Student: The target is the bacterial ATP-dependent Clp protease adapter protein ClpS: MPNHRLSSTDVRPAEVVDSGTDVAPDTDRPWIVLVWNDPINLMSYVTLVLQKLFGYSLEKATELMLDVHNKGRAVVSSGTREHAEFDVYRLHEHGLWATMQREDT

The starting nanobody, numbered sequentially along its chain, is: QVQLVESGGGLVQPGGSLRLSCAASGFTFSDAFMYWVRQAPGKGPEWLSHMLPTSGYKKYTDSVKGRFTISRDNAKNTLYLQMNSLKPDDTAVYYCVAKLVTGPEPQYWGQGTQVTVSS

Predicted structure:
Amino acid sequence: MPNHRLSSTDVRPAEVVDSGTDVAPDTDRPWIVLVWNDPINLMSYVTLVLQKLFGYSLEKATELMLDVHNKGRAVVSSGTREHAEFDVYRLHEHGLWATMQREDT
Amino acid sequence: QVQLVESGGGLVQPGGSLRLSCAASGFTFSDAFMYWVRQAPGKGPEWLSHMLPTSGYKKYTDSVKGRFTISRDNAKNTLYLQMNSLKPDDTAVYYCVAKLVTGPEPQYWGQGTQVTVSS
């Protein structure tokens, strides 16, 4: 696993353009959980947290961590609002920058 | 124009009780992760308790566990902290903090309310 800090690129959560809100029933659209690039965290630490919290293989957790590093963010889980809130909470308790939103269709 | 306004602080004797309120406006209160934080003079902030919005999951730091109770009333956009068995070490400014996790967040802090516990 790389022990470098996450990329300090200019990619930020605010660079994700919200193209507007579709009107859809809340019960039909899962919530997604996003982890954002935060250069204070080591890449190997992010990978370990994703494995610990979500049970991902090393290969999948590494792929997601590289998406965070290179693309500024990654979707790390999806589910009900209640599950997404708990996932965001656990990510925050581990020092990761995380948000949640309804999945766009 | 997010606003968090704490109230209910004051002077109280050791062993006494206070109930703090935090009136929230300018955001969807029922979506927010809510926190109580205190800061005594010359000390760093201490994050006391928080509450997740949908499940109502609550957590407390060890120094207040069993004495303090966090709750919220979404119909009134208000967060509460019931403080029992107060000790002089609880003397601090108490802040309400909101994290809006559904978009690019800052944390939002209230102005604080003073709690003084002394004989």

Tutor: All structures here are computed, and the effect of each substitution is inferred from those models rather than measured.

Student: What does L52Q+P53N do to the nanobody?

Tutor: It is predicted to be strongly deleterious. In the binder's CDR2, L52 rests against the target's F86 and Y89, and P53 against its E85. The variant has no reliable placement on ClpS. Polar amides may suit this aromatic patch poorly, and losing proline may loosen the loop, but the two effects cannot be separated.

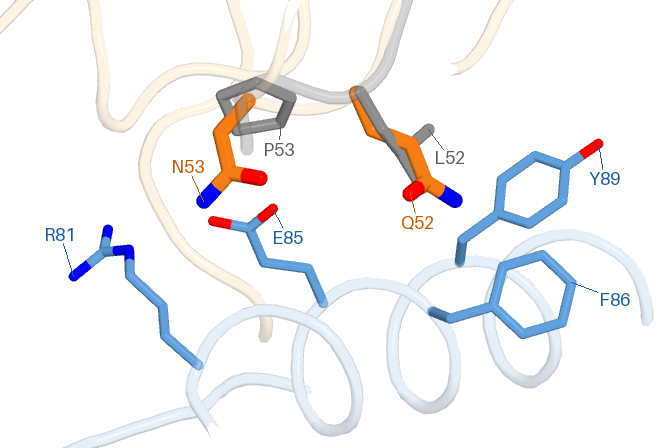
L52Q+P53N overlaid on the earlier pose near target R81, E85, F86 and Y89, with old side chains gray, new ones orange and target residues blue. Here and below, any dashes link polar atoms that lie close in one sampled model; the text counts only contacts that most of the models share.

Student: What about G103N, in CDR3?

Tutor: Computed binding goes down. G103 only grazes the target's T99, and with asparagine the pose becomes uncertain. So slight a contact does not explain the loss.

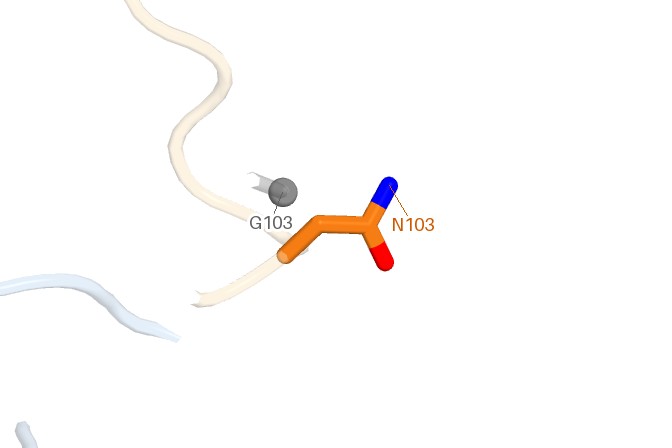
G103N, with no target residue close enough to be drawn.

Student: And F33Y, in CDR1?

Tutor: The modelled interface deteriorates sharply. F33 lies against E85, V88 and Y89 on a target helix, and the tyrosine variant finds no dependable pose. The added hydroxyl may lack room there, or be buried without a hydrogen-bonding partner.

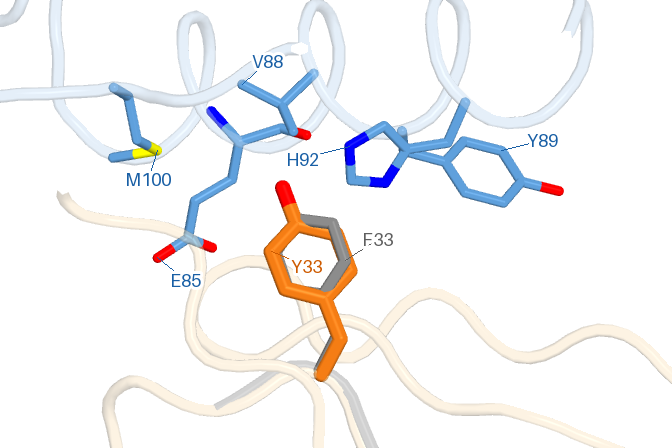
F33Y overlaid on the earlier pose, with target E85, V88, Y89, H92 and M100.

Student: How does T102P fare?

Tutor: It is predicted to destabilize the complex greatly, leaving the pose unresolved. T102 only brushes the target's W31, R81 and M100, but its neighbour V101 makes a backbone-to-backbone hydrogen bond with M100. Proline restricts the backbone and has no amide hydrogen, so it could disturb that stretch of CDR3.

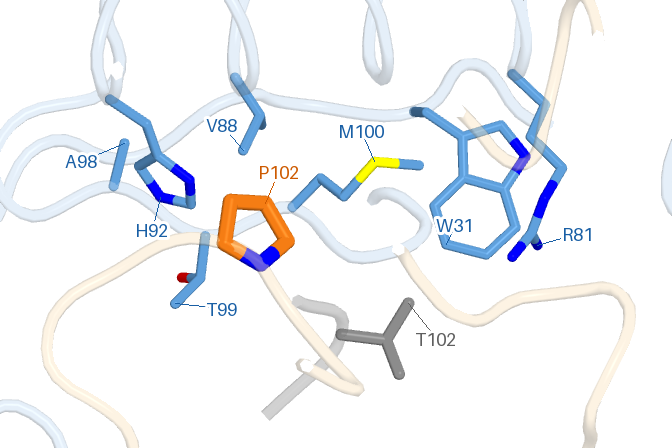
T102P overlaid on the earlier pose, near target W31, R81, T99 and M100.

Student: What happens with S55N?

Tutor: Computed binding falls steeply. S55 in CDR2 sits against the target's E82, whereas the asparagine variant cannot be placed with confidence. Perhaps this spot needs a small side chain.

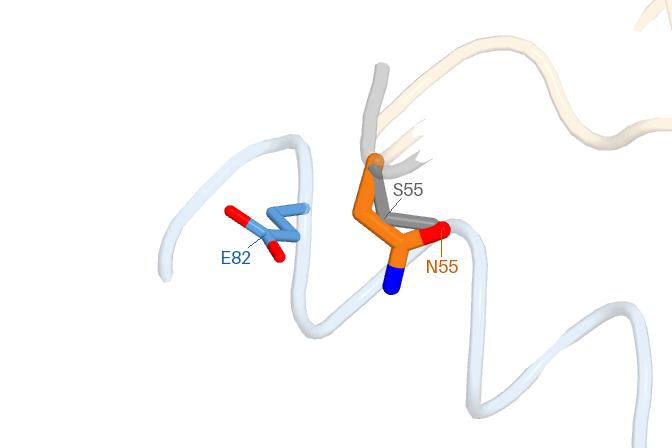
S55N overlaid on the earlier pose beside target E82.

Student: And L52N by itself?

Tutor: The prediction is strongly deleterious, again without a trustworthy pose. Asparagine is close to leucine in size but polar, so it probably cannot replace the hydrophobic contact with the target's F86 and Y89.

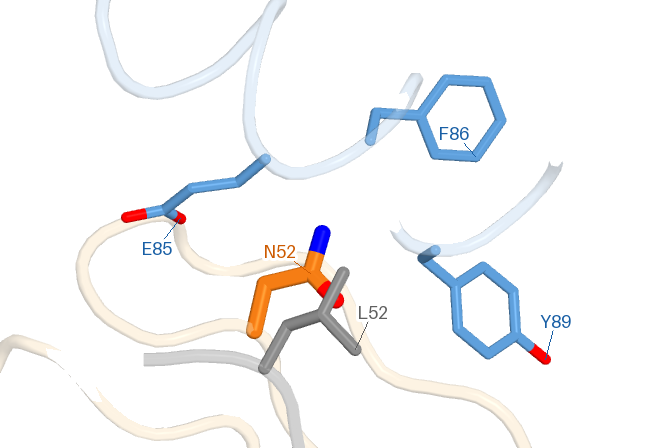
L52N with target E85, F86 and Y89.

Student: What does the pair D31E+L52F do?

Tutor: The modelled interface deteriorates badly. Beforehand, D31 in CDR1 forms a salt bridge with the target's R81, and L52 meets F86 and Y89; afterwards the pose is uncertain. Glutamate keeps the charge, so the bulky phenylalanine is a suspect, though this step cannot assign the loss.

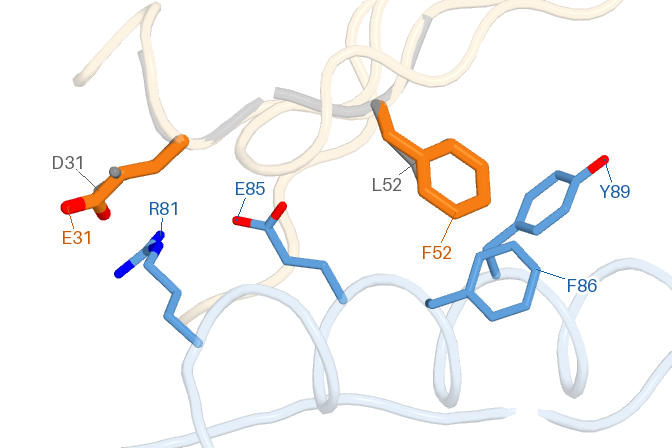
D31E+L52F overlaid on the earlier pose, with target R81, E85, F86 and Y89.

Student: What about D31E alone?

Tutor: It is predicted to be beneficial. E31 keeps the salt bridge to the target's R81 and also lies against that arginine, plausibly because it reaches one methylene further. This points to L52F as the trouble in the previous step. D31E is carried forward into the best design so far.

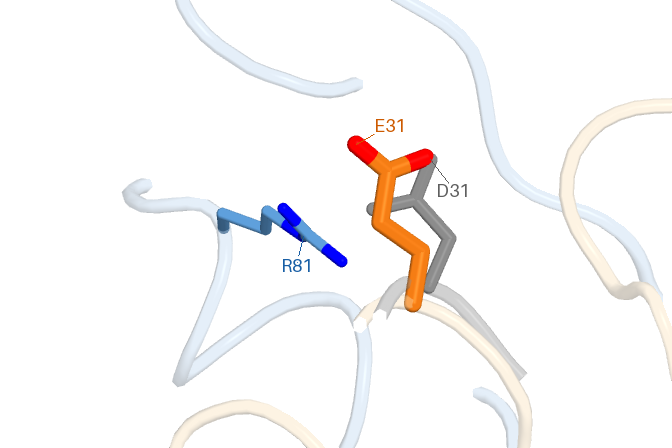
D31E beside target R81.

Student: From there, what does T54S+V101I give?

Tutor: Computed binding drops a long way, and no reliable pose emerges. T54 touches the target's E82 and hydrogen-bonds to E85, including through the backbone. V101 contacts the target's V88 and M100 and pairs backbones with M100. Serine removes a methyl group and isoleucine adds one, and either change could be responsible.

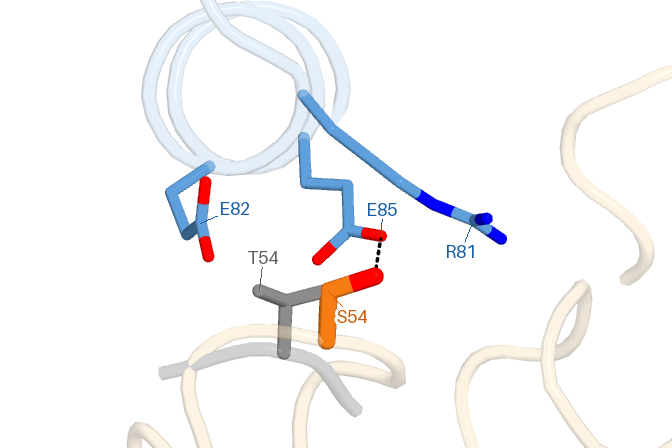
T54S with target R81, E82 and E85.

Student: Does F33Y behave differently now that E31 is in place?

Tutor: No, it is still predicted to be highly deleterious. The phenylalanine fits against the target's E85, V88 and Y89, while the tyrosine variant again has no settled placement. The hydroxyl appears unwelcome with either acid at binder position 31.

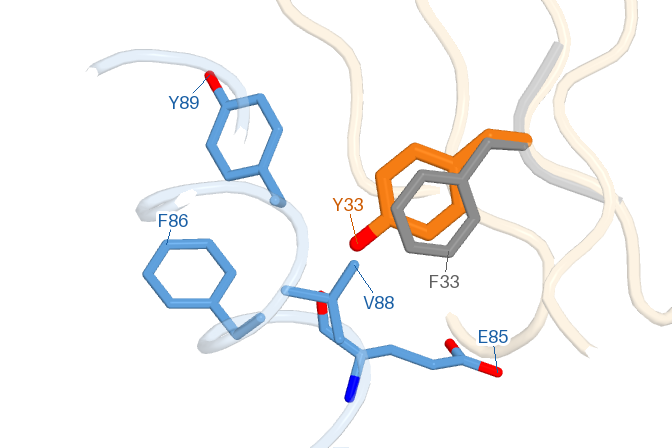
F33Y overlaid on the earlier pose, with target E85, F86, V88 and Y89.

Student: And T54G?

Tutor: It is predicted to destabilize the complex severely, and the pose is unclear. Glycine removes the side chain that touches the target's E82 and offers a hydroxyl to E85. It may also make CDR2 too flexible to hold its backbone hydrogen bond.

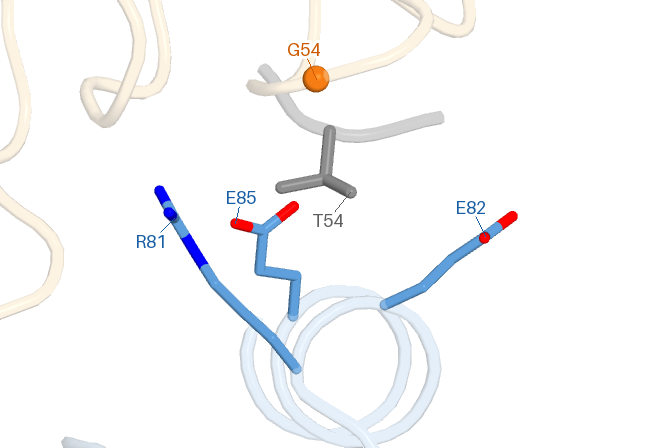
T54G overlaid on the earlier pose, with target R81, E82 and E85.

Student: What is the result of H50M?

Tutor: The modelled interface improves. H50 in CDR2 both touches and hydrogen-bonds to the target's Y89, and M50 keeps only the packing. A flexible, nonpolar side chain may fit the ring well enough to outweigh a hydrogen bond that water could also supply. The best design so far now carries D31E+H50M.

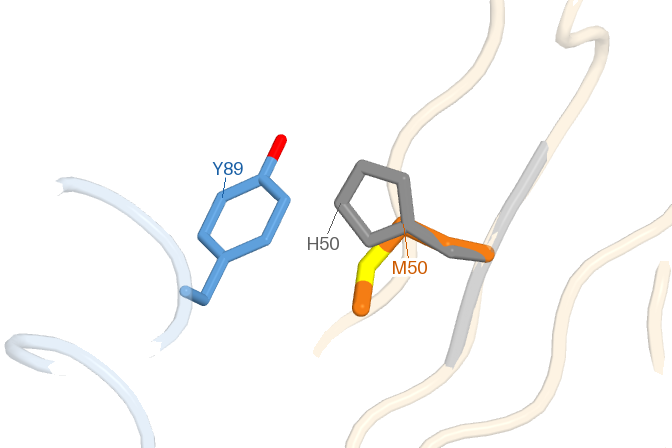
H50M beside target Y89, with the old binder overlaid on the new pose.

Student: How does T54N do on that design?

Tutor: Computed binding goes down sharply. Here T54 hydrogen-bonds to the target's R81 and E85 and touches E82. N54 still contacts E82 and hydrogen-bonds to E85, but the pose moves, and the bond to R81 and the backbone bond to E85 disappear. Threonine's compact, branched shape may position the loop in a way asparagine cannot.

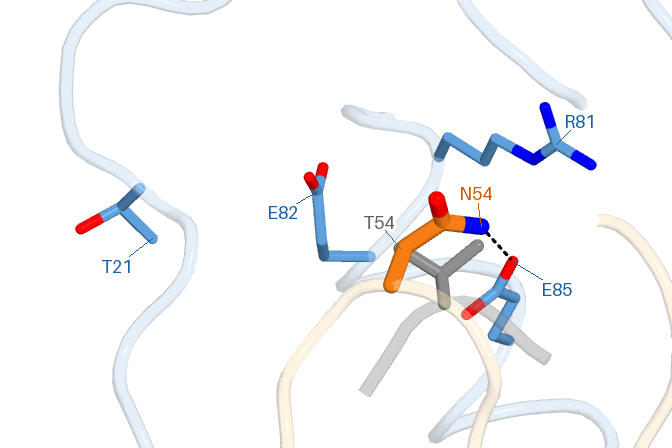
T54N with target T21, R81, E82 and E85.

Student: What about L52M?

Tutor: It is predicted to be strongly deleterious. Methionine touches the same target residues as leucine, E85, F86 and Y89, so the contacts do not account for the loss. Being hydrophobic is apparently not enough, and leucine's branched shape may matter.

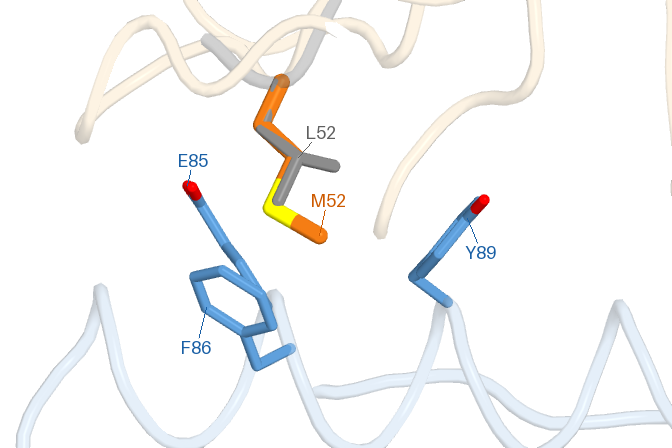
L52M with target E85, F86 and Y89, the old binder overlaid on the new pose.

Student: And Y57W+V101I?

Tutor: The modelled interface deteriorates greatly. W57 in CDR2 keeps the tyrosine's contacts with the target's F86 and Y89. I101 retains the backbone bond to M100 but trades the target's V88 for W31. As the binder shifts, its T54 loses R81 and E82 while settling against E85, its T102 leaves W31, and its P104 gains W97. Neither substitution can be blamed individually.

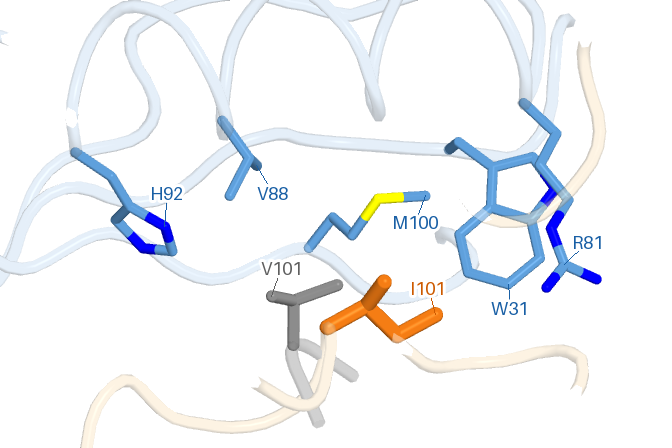
V101I with target W31, R81, V88, H92 and M100.

Student: What does G103K do?

Tutor: It is predicted to be neutral. Glycine grazes the target's T99 and M100, and lysine only T99. Nearby, the binder's P104 gains contact with T99 and its T102 loses W31. Since even lysine fits, bulk alone is unlikely to explain the earlier G103N result, although the background differs. G103 stays.

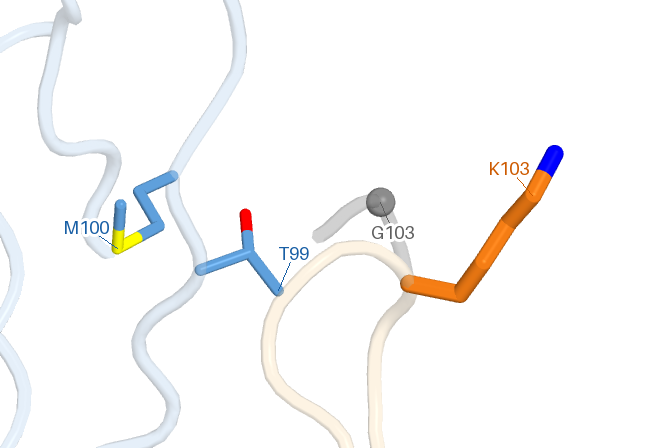
G103K near target T99 and M100.

Student: And Y57M?

Tutor: Computed binding is about unchanged. Methionine covers the target's F86 and Y89 as tyrosine does, and the binder's K59 comes to rest against Y89. An aromatic ring seems unnecessary at this position, but the best design so far keeps Y57.

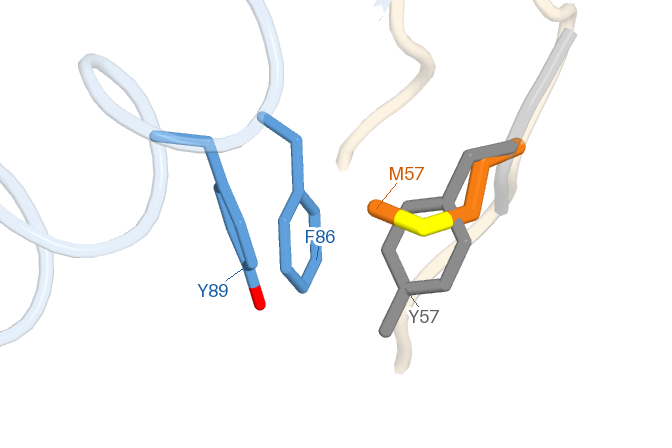
Y57M with target F86 and Y89.

Student: What happens with E31D+V101I?

Tutor: The pair is predicted to stabilize the complex, and it is carried forward. D31 keeps the salt bridge to the target's R81 but gives up the extra packing. I101 contacts the target's W31 and M100 instead of V88 and M100, preserving the backbone bond. The pose shifts: the binder's S55 gains a backbone hydrogen bond to E85, and its P104 meets H92 and W97. Meanwhile T54 loses its bond to R81 and its contact with E82, and T102 leaves W31.

Student: Which substitution accounts for that?

Tutor: Neither is tested alone in this background. Isoleucine's extra reach toward the target's W31 is a plausible contributor, and the result suggests that T54S and Y57W hurt the earlier V101I pairs. The shorter aspartate might also suit the shifted pose.

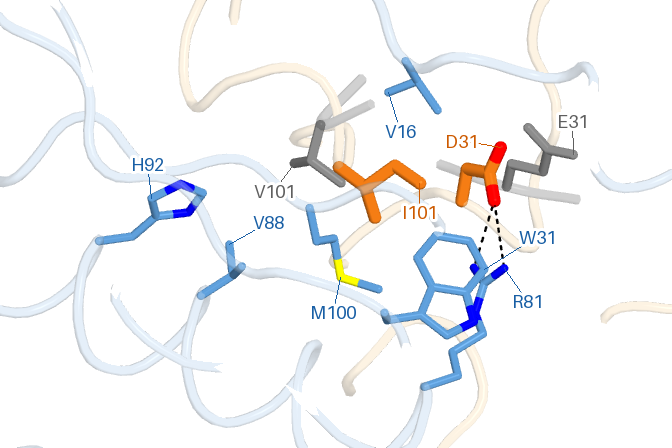
E31D+V101I with target V16, W31, R81, V88, H92 and M100.

Student: And L52Y on this design?

Tutor: Computed binding goes down steeply. Tyrosine touches the target's E85, F86 and Y89 as leucine does, but the binder's Y57 loses F86 and Y89, and its E105 loses W97. The larger ring probably crowds out its neighbour, which fits the idea that this position needs leucine's size and shape.

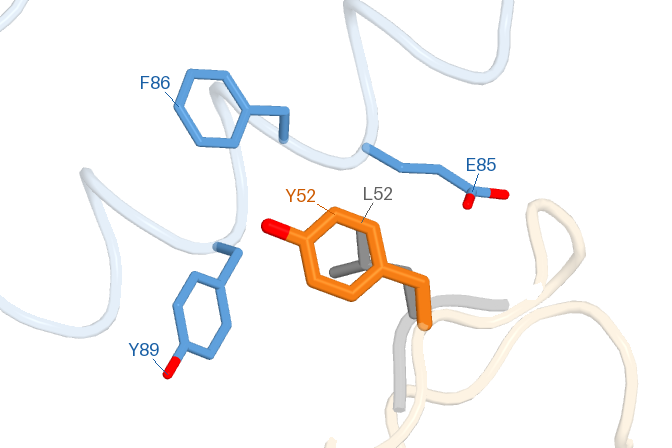
L52Y with target E85, F86 and Y89.

Student: Which design is best overall?

Tutor: The one from the E31D+V101I step. Position 31 is back to aspartate, so it differs from the start only by H50M+V101I. Its predicted binding is far better than the starting design's, and its interface is modelled with confidence.

Its sequence is: QVQLVESGGGLVQPGGSLRLSCAASGFTFSDAFMYWVRQAPGKGPEWLSMMLPTSGYKKYTDSVKGRFTISRDNAKNTLYLQMNSLKPDDTAVYYCVAKLITGPEPQYWGQGTQVTVSS

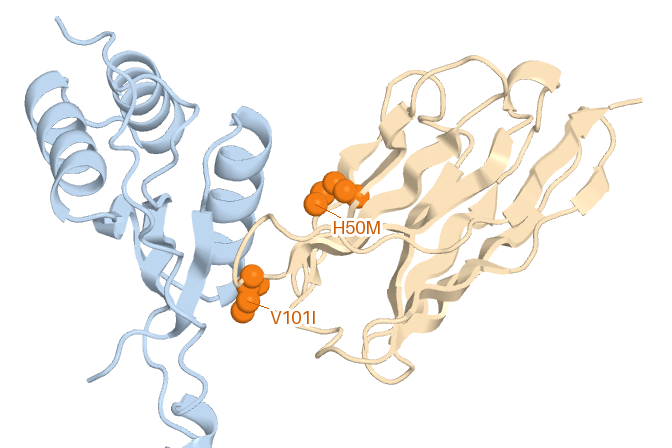
The whole final complex, with the target pale blue, the binder pale orange and the side chains that differ from the start as orange spheres.

Student: So what does ClpS want from a binder?

Tutor: The predictions favor closely fitted, largely nonpolar side chains over the target's helical F86, V88 and Y89. The binder supplies phenylalanine at 33, methionine at 50, leucine at 52, and tyrosine or methionine at 57. At the charged end of that helix, they favor an acid at binder position 31 for the target's R81, with P53, T54 and S55 fitting against E82 and E85 and the latter two hydrogen-bonding to E85. In CDR3, they favor a branched hydrophobic residue at 101 that pairs backbones with the target's M100. In the best design this is isoleucine, reaching the target's W31, while P104 and E105 lie against its W97.

The predictions argue against a hydroxyl on the binder's F33 ring, any tested replacement of L52 or T54, asparagine at 55 or 103, and proline at 102. Even conservative substitutions can be costly in these models, so exact shape seems to matter as much as chemical class.